Interviewer: The target is a DUF1836 domain-containing protein from Eubacteriales, possibly one domain of it. Its site is mostly helical, with adjoining loops.

The target sequence: MPRYHEIPDIGLYLEQTIKYINEVLYPLGCIEVTSSMVSNYVKKGYIDRPVKKQYSAEQIARLFFLVMAKQVLSMENIVILFEMQKASYSSESAYNRFCDEMEETLRYMFAQNDDTIDANMLETPDTPENKILRSVVIAVSQIIYLNHCFEMRQEELKEMQRSDGRLLF

The starting 78-residue minibinder: NGERSMMRLLLALLRLGNAIARGDSVERIDRELRETARRIERAERDVRSDEDKFQLSISERLFRKAQRLARLIARARR

This is the structural model for those sequences.
């Protein structure tokens, strides 16, 4: 995942922003971000309105977290997390911590340590905000990992789908 | 205690995921499903903190997805 200073801050239009985010998220097998999703987040006030139709690095970082966390939290709770983060940490510090914890957690899960996943290998959370972040990171990482596992068995699901003919998504 | 129960549940989910990913036998996958179900029941009784209750709810959702997939795999193999 790109760190905060690696995110383009020259102002990206909506389509560029979506392409950038999806290039990062696609290898993870997460949800695909669409223009209607981002437009709805702006309409609902979850993401600040773009200036001259352009998204800043801060808005893009917020979108990364929001899109991933939405898989496990309500939008209302995500807004509360943004407010808690703002009171305790800079946007850059909070986002980079999220990226670090996501990558560490995914590395452990994909390393095939089925008998020895050790939460002690991760840094102990120092604040209530970081404890909640850890919980969100673990939940999102489990979704990513299990979806990967299911994709590896996709041929069997395809055969089942053909024989039953009508699996609804 | 609740932390220990959640750790054991998380490990059980990862073992279940690995069994599915490796293409283990239907019997092995079913064993991991039963162990994970047992860990969920224990965690439901033991978990106290809000963070662990949140994790438990996500684990339950992921387990239900794994059950459905395992059933479809079993039907596909016969």
């Amino acid at each position: 995942m790109p760190r905060y200073h690696e995110i383009p801050d020259i102002g990206l239009y909506l389509e560029q922003t979506i392409k950038y985010i999806n290039e990062v998220l696609y290898p993870l097998g997460c949800i695909e971000v669409t223009s209607s999703m981002v437009s709805n987040y702006v309409k609902k006030g979850y993401i600040d309105r773009p200036v001259k139709k352009q998204y800043s690095a801060e808005q893009i970082a917020r979108l990364f977290f929001l899109v991933m966390a939405k898989q496990v939290l309500s939008m209302e709770n995500i807004v509360i997390l943004f407010e808690m983060q703002k009171a305790s940490y800079s946007s850059e510090s909070a986002y980079n911590r999220f990226c670090d914890e996501m990558e560490e957690t995914l590395r452990y899960m994909f390393a095939q340590n089925d008998d020895t996943i050790d939460a002690n290998m991760l840094e102990t959370p120092d604040t209530p905000e970081n404890k909640i972040l850890r919980s969100v990171v673990i939940a999102v990482s489990q979704i990513i990992y299990l979806n990967h596992c299911f994709e590896m068995r996709q041929e069997e699901l395809k055969e089942m789908q053909r024989s039953d003919g009508r699996l609804l998504f | 205690n609740g932390e220990r129960s959640m750790m054991r549940l998380l490990l059980a989910l990862l073992r279940l995921g690995n069994a599915i990913a490796r293409g283990d036998s239907v019997e092995r996958i079913d064993r991991e499903l039963r162990e994970t179900a047992r860990r969920i029941e224990r965690a439901e009784r033991d978990v106290r903190s809000d963070e662990d209750k949140f994790q438990l709810s996500i684990s339950e959702r992921l387990f239900r997805k794994a059950q459905r997939l395992a059933r479809l795999i079993a039907r596909a193999r016969r």

Designer: The structures and binding effects are model predictions, so experiments might disagree. Mutated residues are the binder's, and the partners they touch are the target's.

Interviewer: What is the impact of Ala21Leu with Ser59Asn?

Designer: Ala21, in helix 1, rests against Cys149 and its backbone hydrogen-bonds to Arg153. Ser59, in helix 3, grazes Gln142. Predicted binding falls sharply, with no reliable pose. Leucine may be too bulky, though either mutation could be responsible.

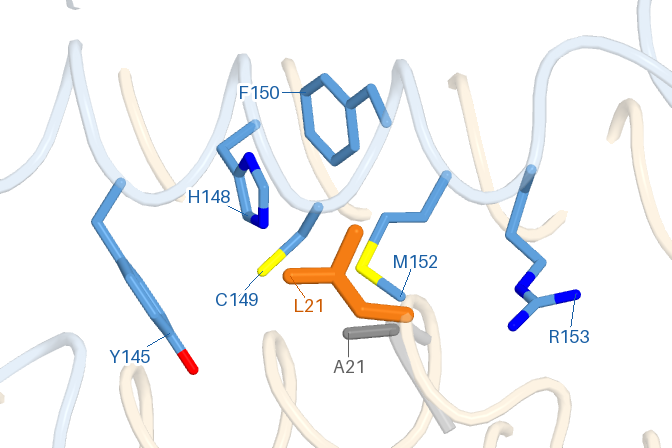
Ala21Leu overlaid on the earlier pose near target Cys149 and Arg153, with the old side chain gray, the new orange and target residues blue. The close-ups each come from a single predicted structure, whose polar contacts are dashed; the text goes by what most predictions agree on, which may be fewer bonds.

Interviewer: If the parent acquires Asn18Leu and Leu72Trp, which way does binding move?

Designer: Asn18 hydrogen-bonds to Tyr145, and Leu72 brushes Leu157. Far downward, the model predicts. The binder's placement becomes uncertain, but leucine's side chain cannot make that hydrogen bond, which may contribute.

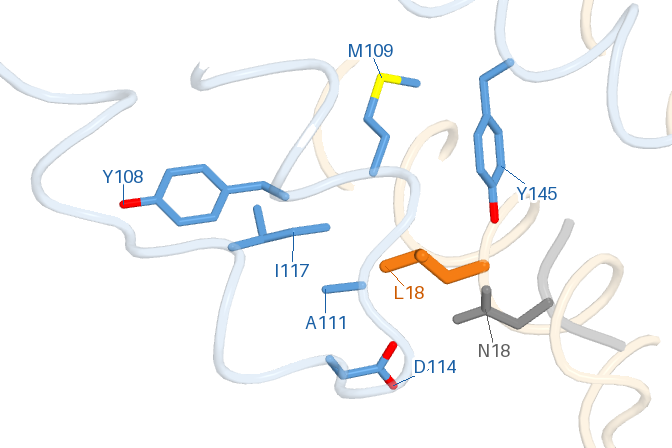
Asn18Leu near target Asp114 and Tyr145.

Interviewer: Do Ile58Ala and Arg61Phe weaken or strengthen the grip?

Designer: Ile58 sits against Val72 and Ala139, while Arg61 hydrogen-bonds to Gln71's backbone. They greatly weaken the predicted grip, and no dependable pose emerges. Removing both hydrophobic bulk and a hydrogen-bond donor probably costs too much.

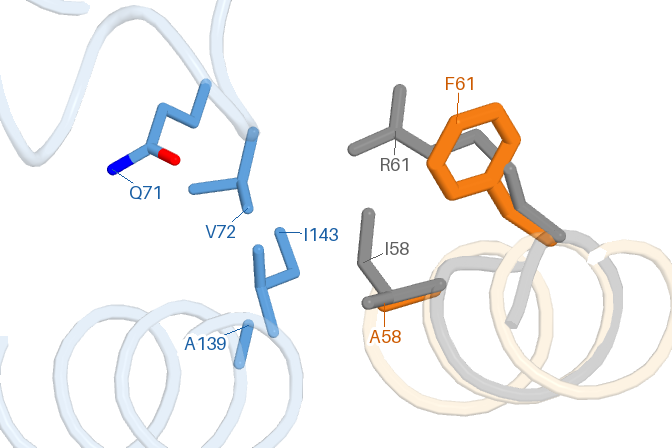
Ile58Ala and Arg61Phe overlaid on the earlier pose near target Gln71 and Val72.

Interviewer: Is the Leu13Met, Phe54Ile variant the better binder?

Designer: Leu13 skims Gln142 and Leu146; Phe54 contacts Val72, Leu73, Ser135 and Ala139. Yes, predicted far better, and it becomes the parent. Met13 packs against Leu146, Ile54 keeps Val72 and Leu73, binder Glu51 gains Ile132, and binder Ser59 hydrogen-bonds to Gln142. Flexible methionine and smaller isoleucine may let the helices settle better.

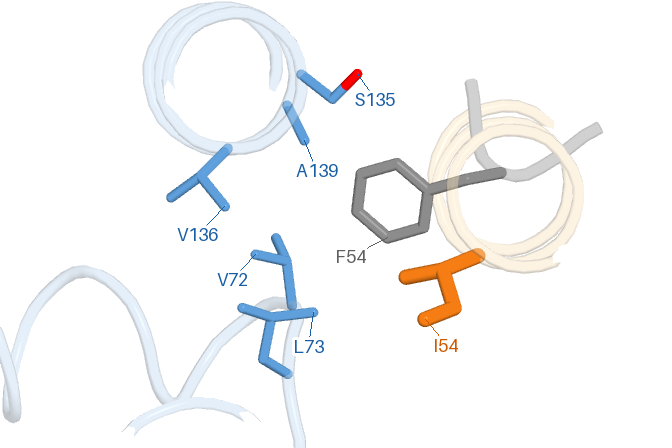
Phe54Ile near target Val72 and Leu73.

Interviewer: Should Gly17Phe with Ile73Arg go into affinity maturation?

Designer: Gly17 just reaches Leu146 and Cys149, and Ile73 leans on Arg153. No, modelled binding suffers badly, without a trustworthy pose. The ring may not fit, or the two arginines may repel.

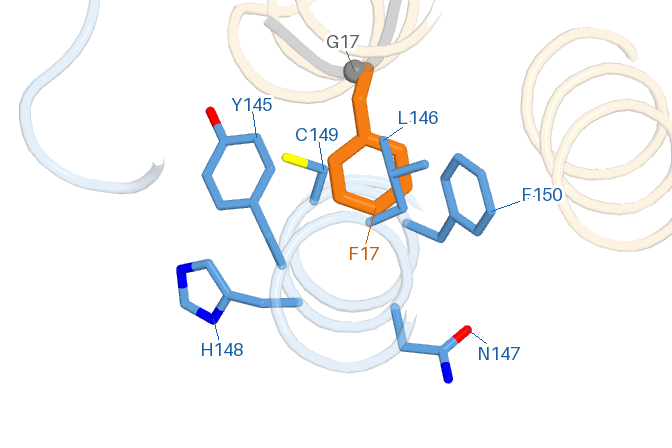
Gly17Phe overlaid on the earlier pose near target Leu146 and Cys149.

Interviewer: Would Gly17Ala with Val47Ala hurt the grip?

Designer: That is the same glycine, plus a loop valine with no lasting target contact. Yes, predicted binding weakens greatly, and the pose is again unresolved. Both Gly17 replacements fare badly, suggesting little room there, although neither comes alone.

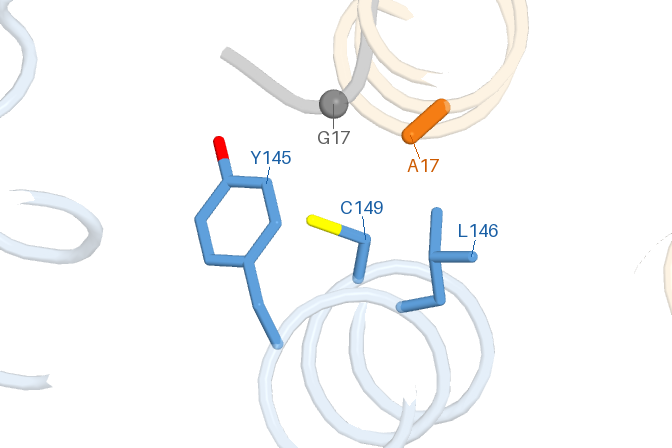
Gly17Ala near target Tyr145, Leu146 and Cys149.

Interviewer: How do Leu10Ile and Gln55Leu affect binding strength?

Designer: Leu10 contacts Ile138 and Gln142; Gln55 only grazes Ser135, Ile138 and Ala139. Computed strength increases greatly, and both carry forward. Ile10 keeps Ile138, while Leu55 packs against all three of its neighbours. That largely nonpolar patch probably suits leucine better than an amide.

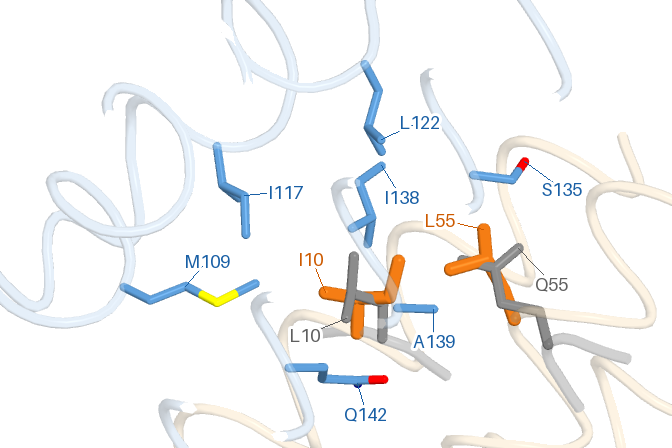
Gln55Leu and Leu10Ile near target Ser135, Ile138 and Ala139.

Interviewer: Where would Met13Phe and Ala66Trp take binding?

Designer: Met13 touches Leu146, and Ala66 touches Phe150. Steeply downward, by prediction. The pose shifts: Phe13 merely brushes Gln142, Trp66 meets Tyr145 and Leu146, and binder Ile20 and Ala21 lose Phe150 and Cys149. The large rings plausibly push the binder out of place.

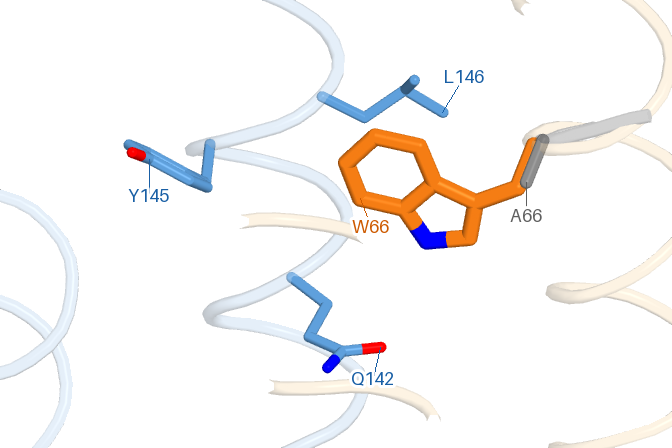
Ala66Trp near target Tyr145 and Leu146, with the old binder overlaid on the new pose.

Interviewer: Do Ile20Phe and Leu72Met tighten or loosen the grip?

Designer: Ile20 lies against Phe150 and Arg153, and Leu72 against Leu157. Neither; the predicted grip is essentially unchanged, so the parent stays. Those contacts persist and Phe20 adds Cys149, suggesting both positions accept other hydrophobic shapes.

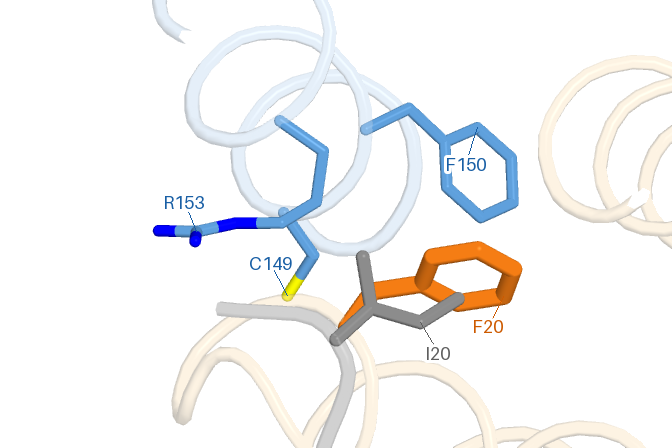
Ile20Phe near target Cys149, Phe150 and Arg153.

Interviewer: Does Ile10Tyr with Ala76Leu make a better binder?

Designer: Ile10 contacts Ile138, and Ala76 contacts Met160. No, predicted far worse. Tyr10 adds packing and a backbone hydrogen bond with Gln142, and Leu76 switches to Leu157. However, binder Ile54 loses Leu73 and binder Leu55 loses Ser135, so added bulk may disturb helix 3.

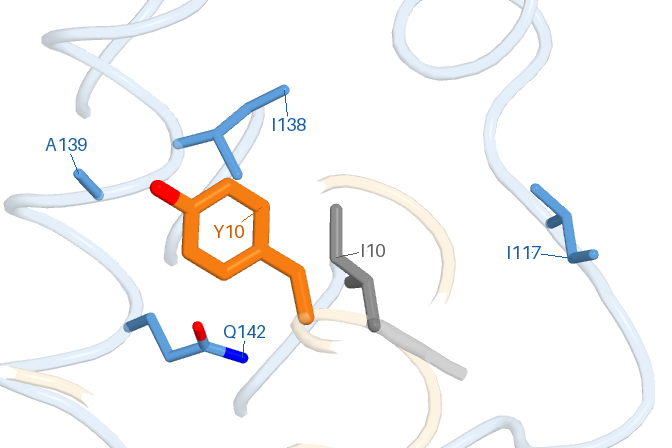
Ile10Tyr near target Ile138 and Gln142.

Interviewer: Are Met13Val and Lys65Thr worth carrying forward?

Designer: Met13 rests on Leu146; Lys65 hydrogen-bonds to Asn147 and lies against Phe150. No, they severely undermine predicted binding. In a shifted pose, Val13 has no steady partner and Thr65 only skims Ile143 and Leu146. Both replacements may be too short.

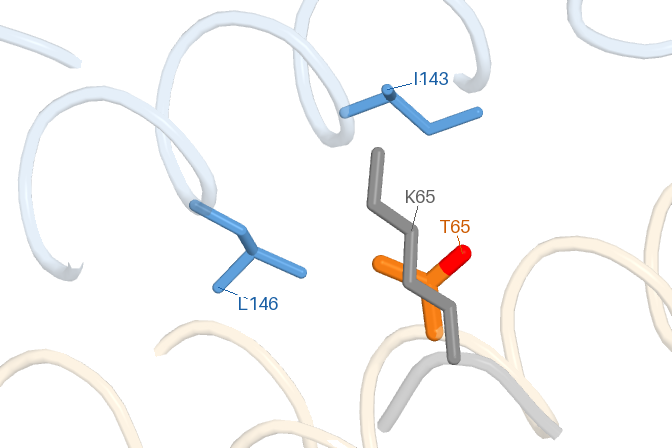
Lys65Thr near target Ile143 and Leu146, with the old binder overlaid on the new pose.

Interviewer: Would Ile58Trp with Leu62Met harm binding?

Designer: Ile58 contacts Val72, Ala139 and Ile143; Leu62 contacts Gln142, Ile143 and Leu146. Yes, it is expected to weaken. Trp58 loses Ala139, Met62 trades Gln142 for Phe150, and binder Leu55 loses Ser135. Shape seems to matter here beyond hydrophobicity.

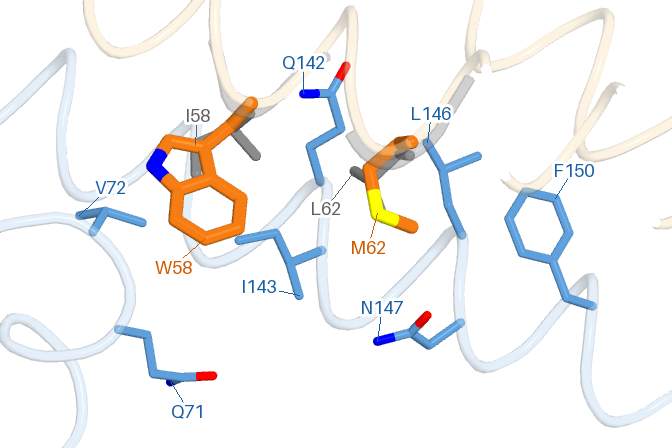
Leu62Met and Ile58Trp near target Val72, Ile143 and Phe150.

Interviewer: What effect do Leu11Glu and Ser59Asn have?

Designer: Leu11 touches Ile117, and Ser59 hydrogen-bonds to Gln142. Predicted binding increases, making this the parent. Both contacts survive, and Glu11 adds packing with Ala119 and a hydrogen bond to its backbone, perhaps outweighing the like charge of nearby target Asp118. Asn59's acceptance here hints that Ala21Leu is the problem in their earlier pairing.

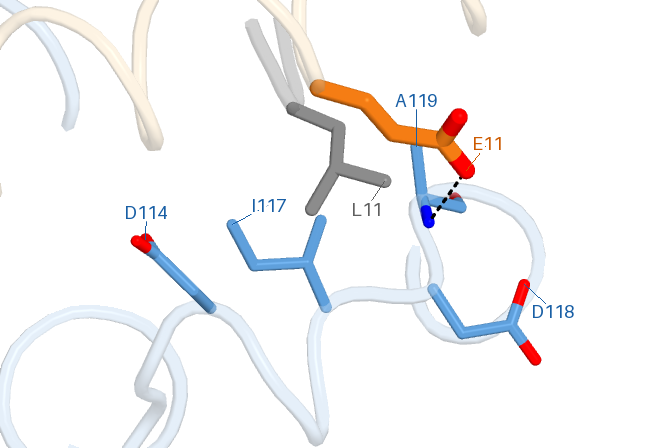
Leu11Glu near target Ile117, Asp118 and Ala119.

Interviewer: Suppose the parent gains Leu14Phe and Leu62Val. Which way does binding go?

Designer: Leu14 sits among Gln112, Ile117 and Tyr145, and Leu62 among Gln142, Ile143 and Leu146. Sharply down, in the model. The binder shifts, with Phe14 moving toward Met109, Met121 and Ile138, and Val62 losing Leu146. One residue may be too large, or the other too small.

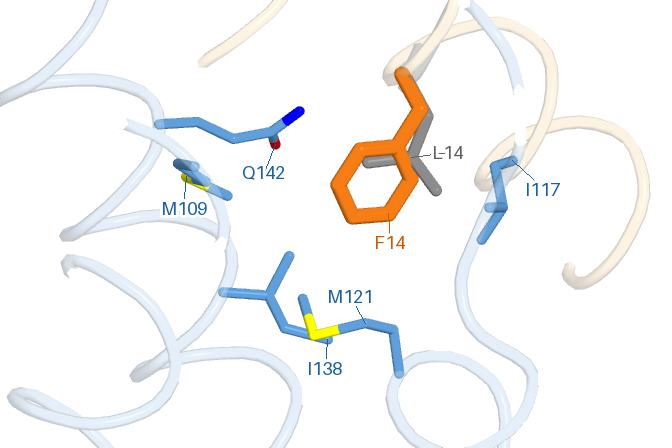
Leu14Phe near target Met109, Met121 and Ile138, with the old binder overlaid on the new pose.

Interviewer: Is the grip weaker or stronger with Leu72Met and Arg77Lys?

Designer: Leu72 touches Leu157, and Arg77 forms a salt bridge with Glu156. Neither, by prediction, so the parent stays. Both contacts disappear and Lys77 approaches the like-charged Arg153, suggesting this end of helix 3 contributes little.

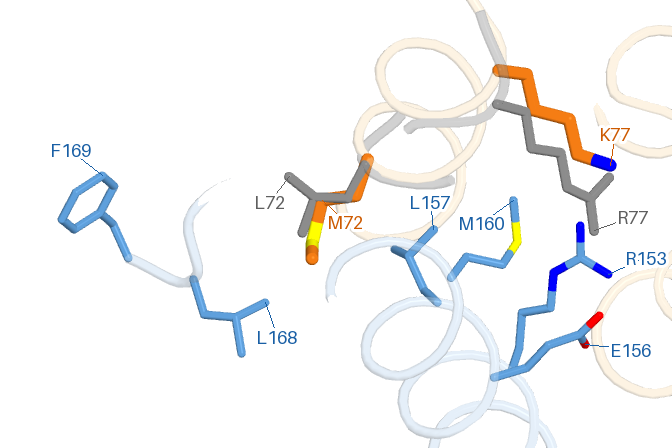
Arg77Lys and Leu72Met near target Arg153, Glu156 and Leu157.

Interviewer: Is the Ile73Val, Arg77Glu variant better?

Designer: Ile73 contacts Arg153 and Leu157, and Arg77 pairs with Glu156. No, predicted comparable, and it is not kept. Val73 retains only Arg153, which Glu77 brushes. The salt bridge again looks dispensable.

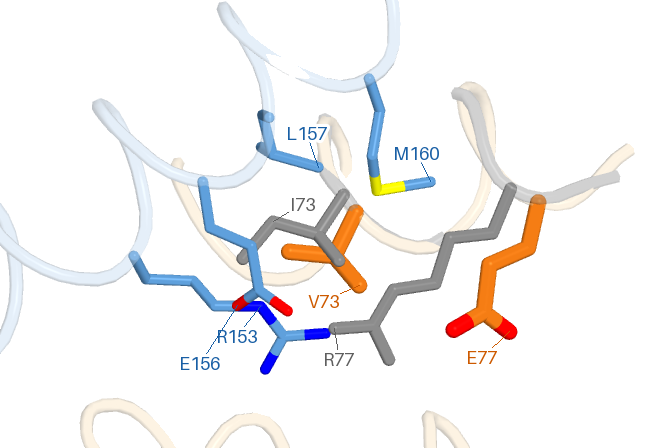
Ile73Val and Arg77Glu near target Arg153 and Glu156.

Interviewer: Do Glu11Ile and Leu72Gly belong in affinity maturation?

Designer: Glu11 engages Ile117 and Ala119, and Leu72 meets Leu157. They are optional; computed binding seems unaffected, and the parent stays. Ile11 keeps both partners without the hydrogen bond, and Gly72 hardly reaches Leu157. New contacts from helix 1 to target Leu122 and Thr124 may compensate.

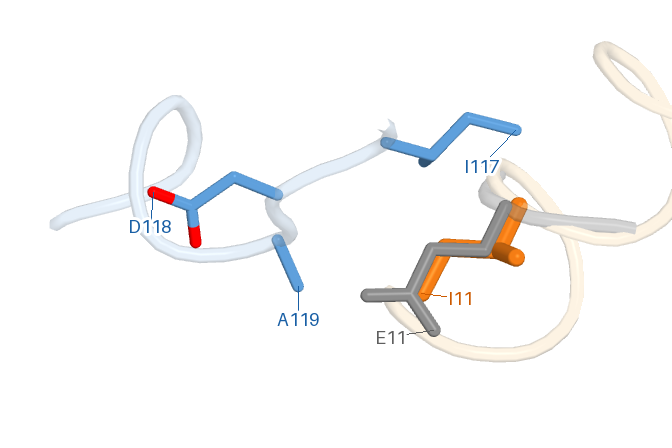
Glu11Ile near target Ile117, Asp118 and Ala119.

Interviewer: Which design is best overall?

Designer: The one carrying Leu10Ile, Leu11Glu, Leu13Met, Phe54Ile, Gln55Leu and Ser59Asn. It is predicted to bind far better than the start, with a confidently modelled interface.

Its sequence: NGERSMMRLIEAMLRLGNAIARGDSVERIDRELRETARRIERAERDVRSDEDKILLSINERLFRKAQRLARLIARARR

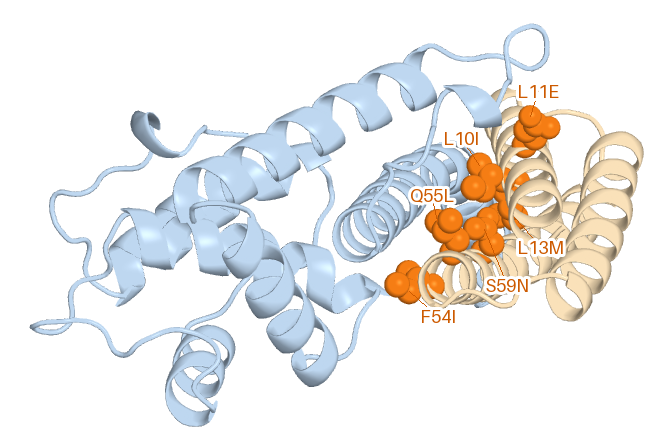
The final complex, with the target pale blue, the binder pale orange and the changed side chains as orange spheres.

Interviewer: What does this target want from a binder?

Designer: Because the mutations come in pairs, individual roles are inferred. The predictions favor medium aliphatic side chains at binder positions 54, 55, 58 and 62, covering target Val72, Leu73 and the helix from Ser135 to Leu146. On binder helix 1, they favor Ile10, Met13 and Leu14, with glutamate or isoleucine at 11. They also favor keeping binder Gly17, Ala21 and Ala66 small, and retaining hydrogen bonds from binder Asn18, Asn59, Arg61 and Lys65.

Binder positions 20, 72 and 77 appear more forgiving, and 73 accepts valine. The predictions disfavor aromatic rings at 10, 13, 14, 58 and 66, enlarging 17, and shortening the side chains at 13, 58, 62 and 65.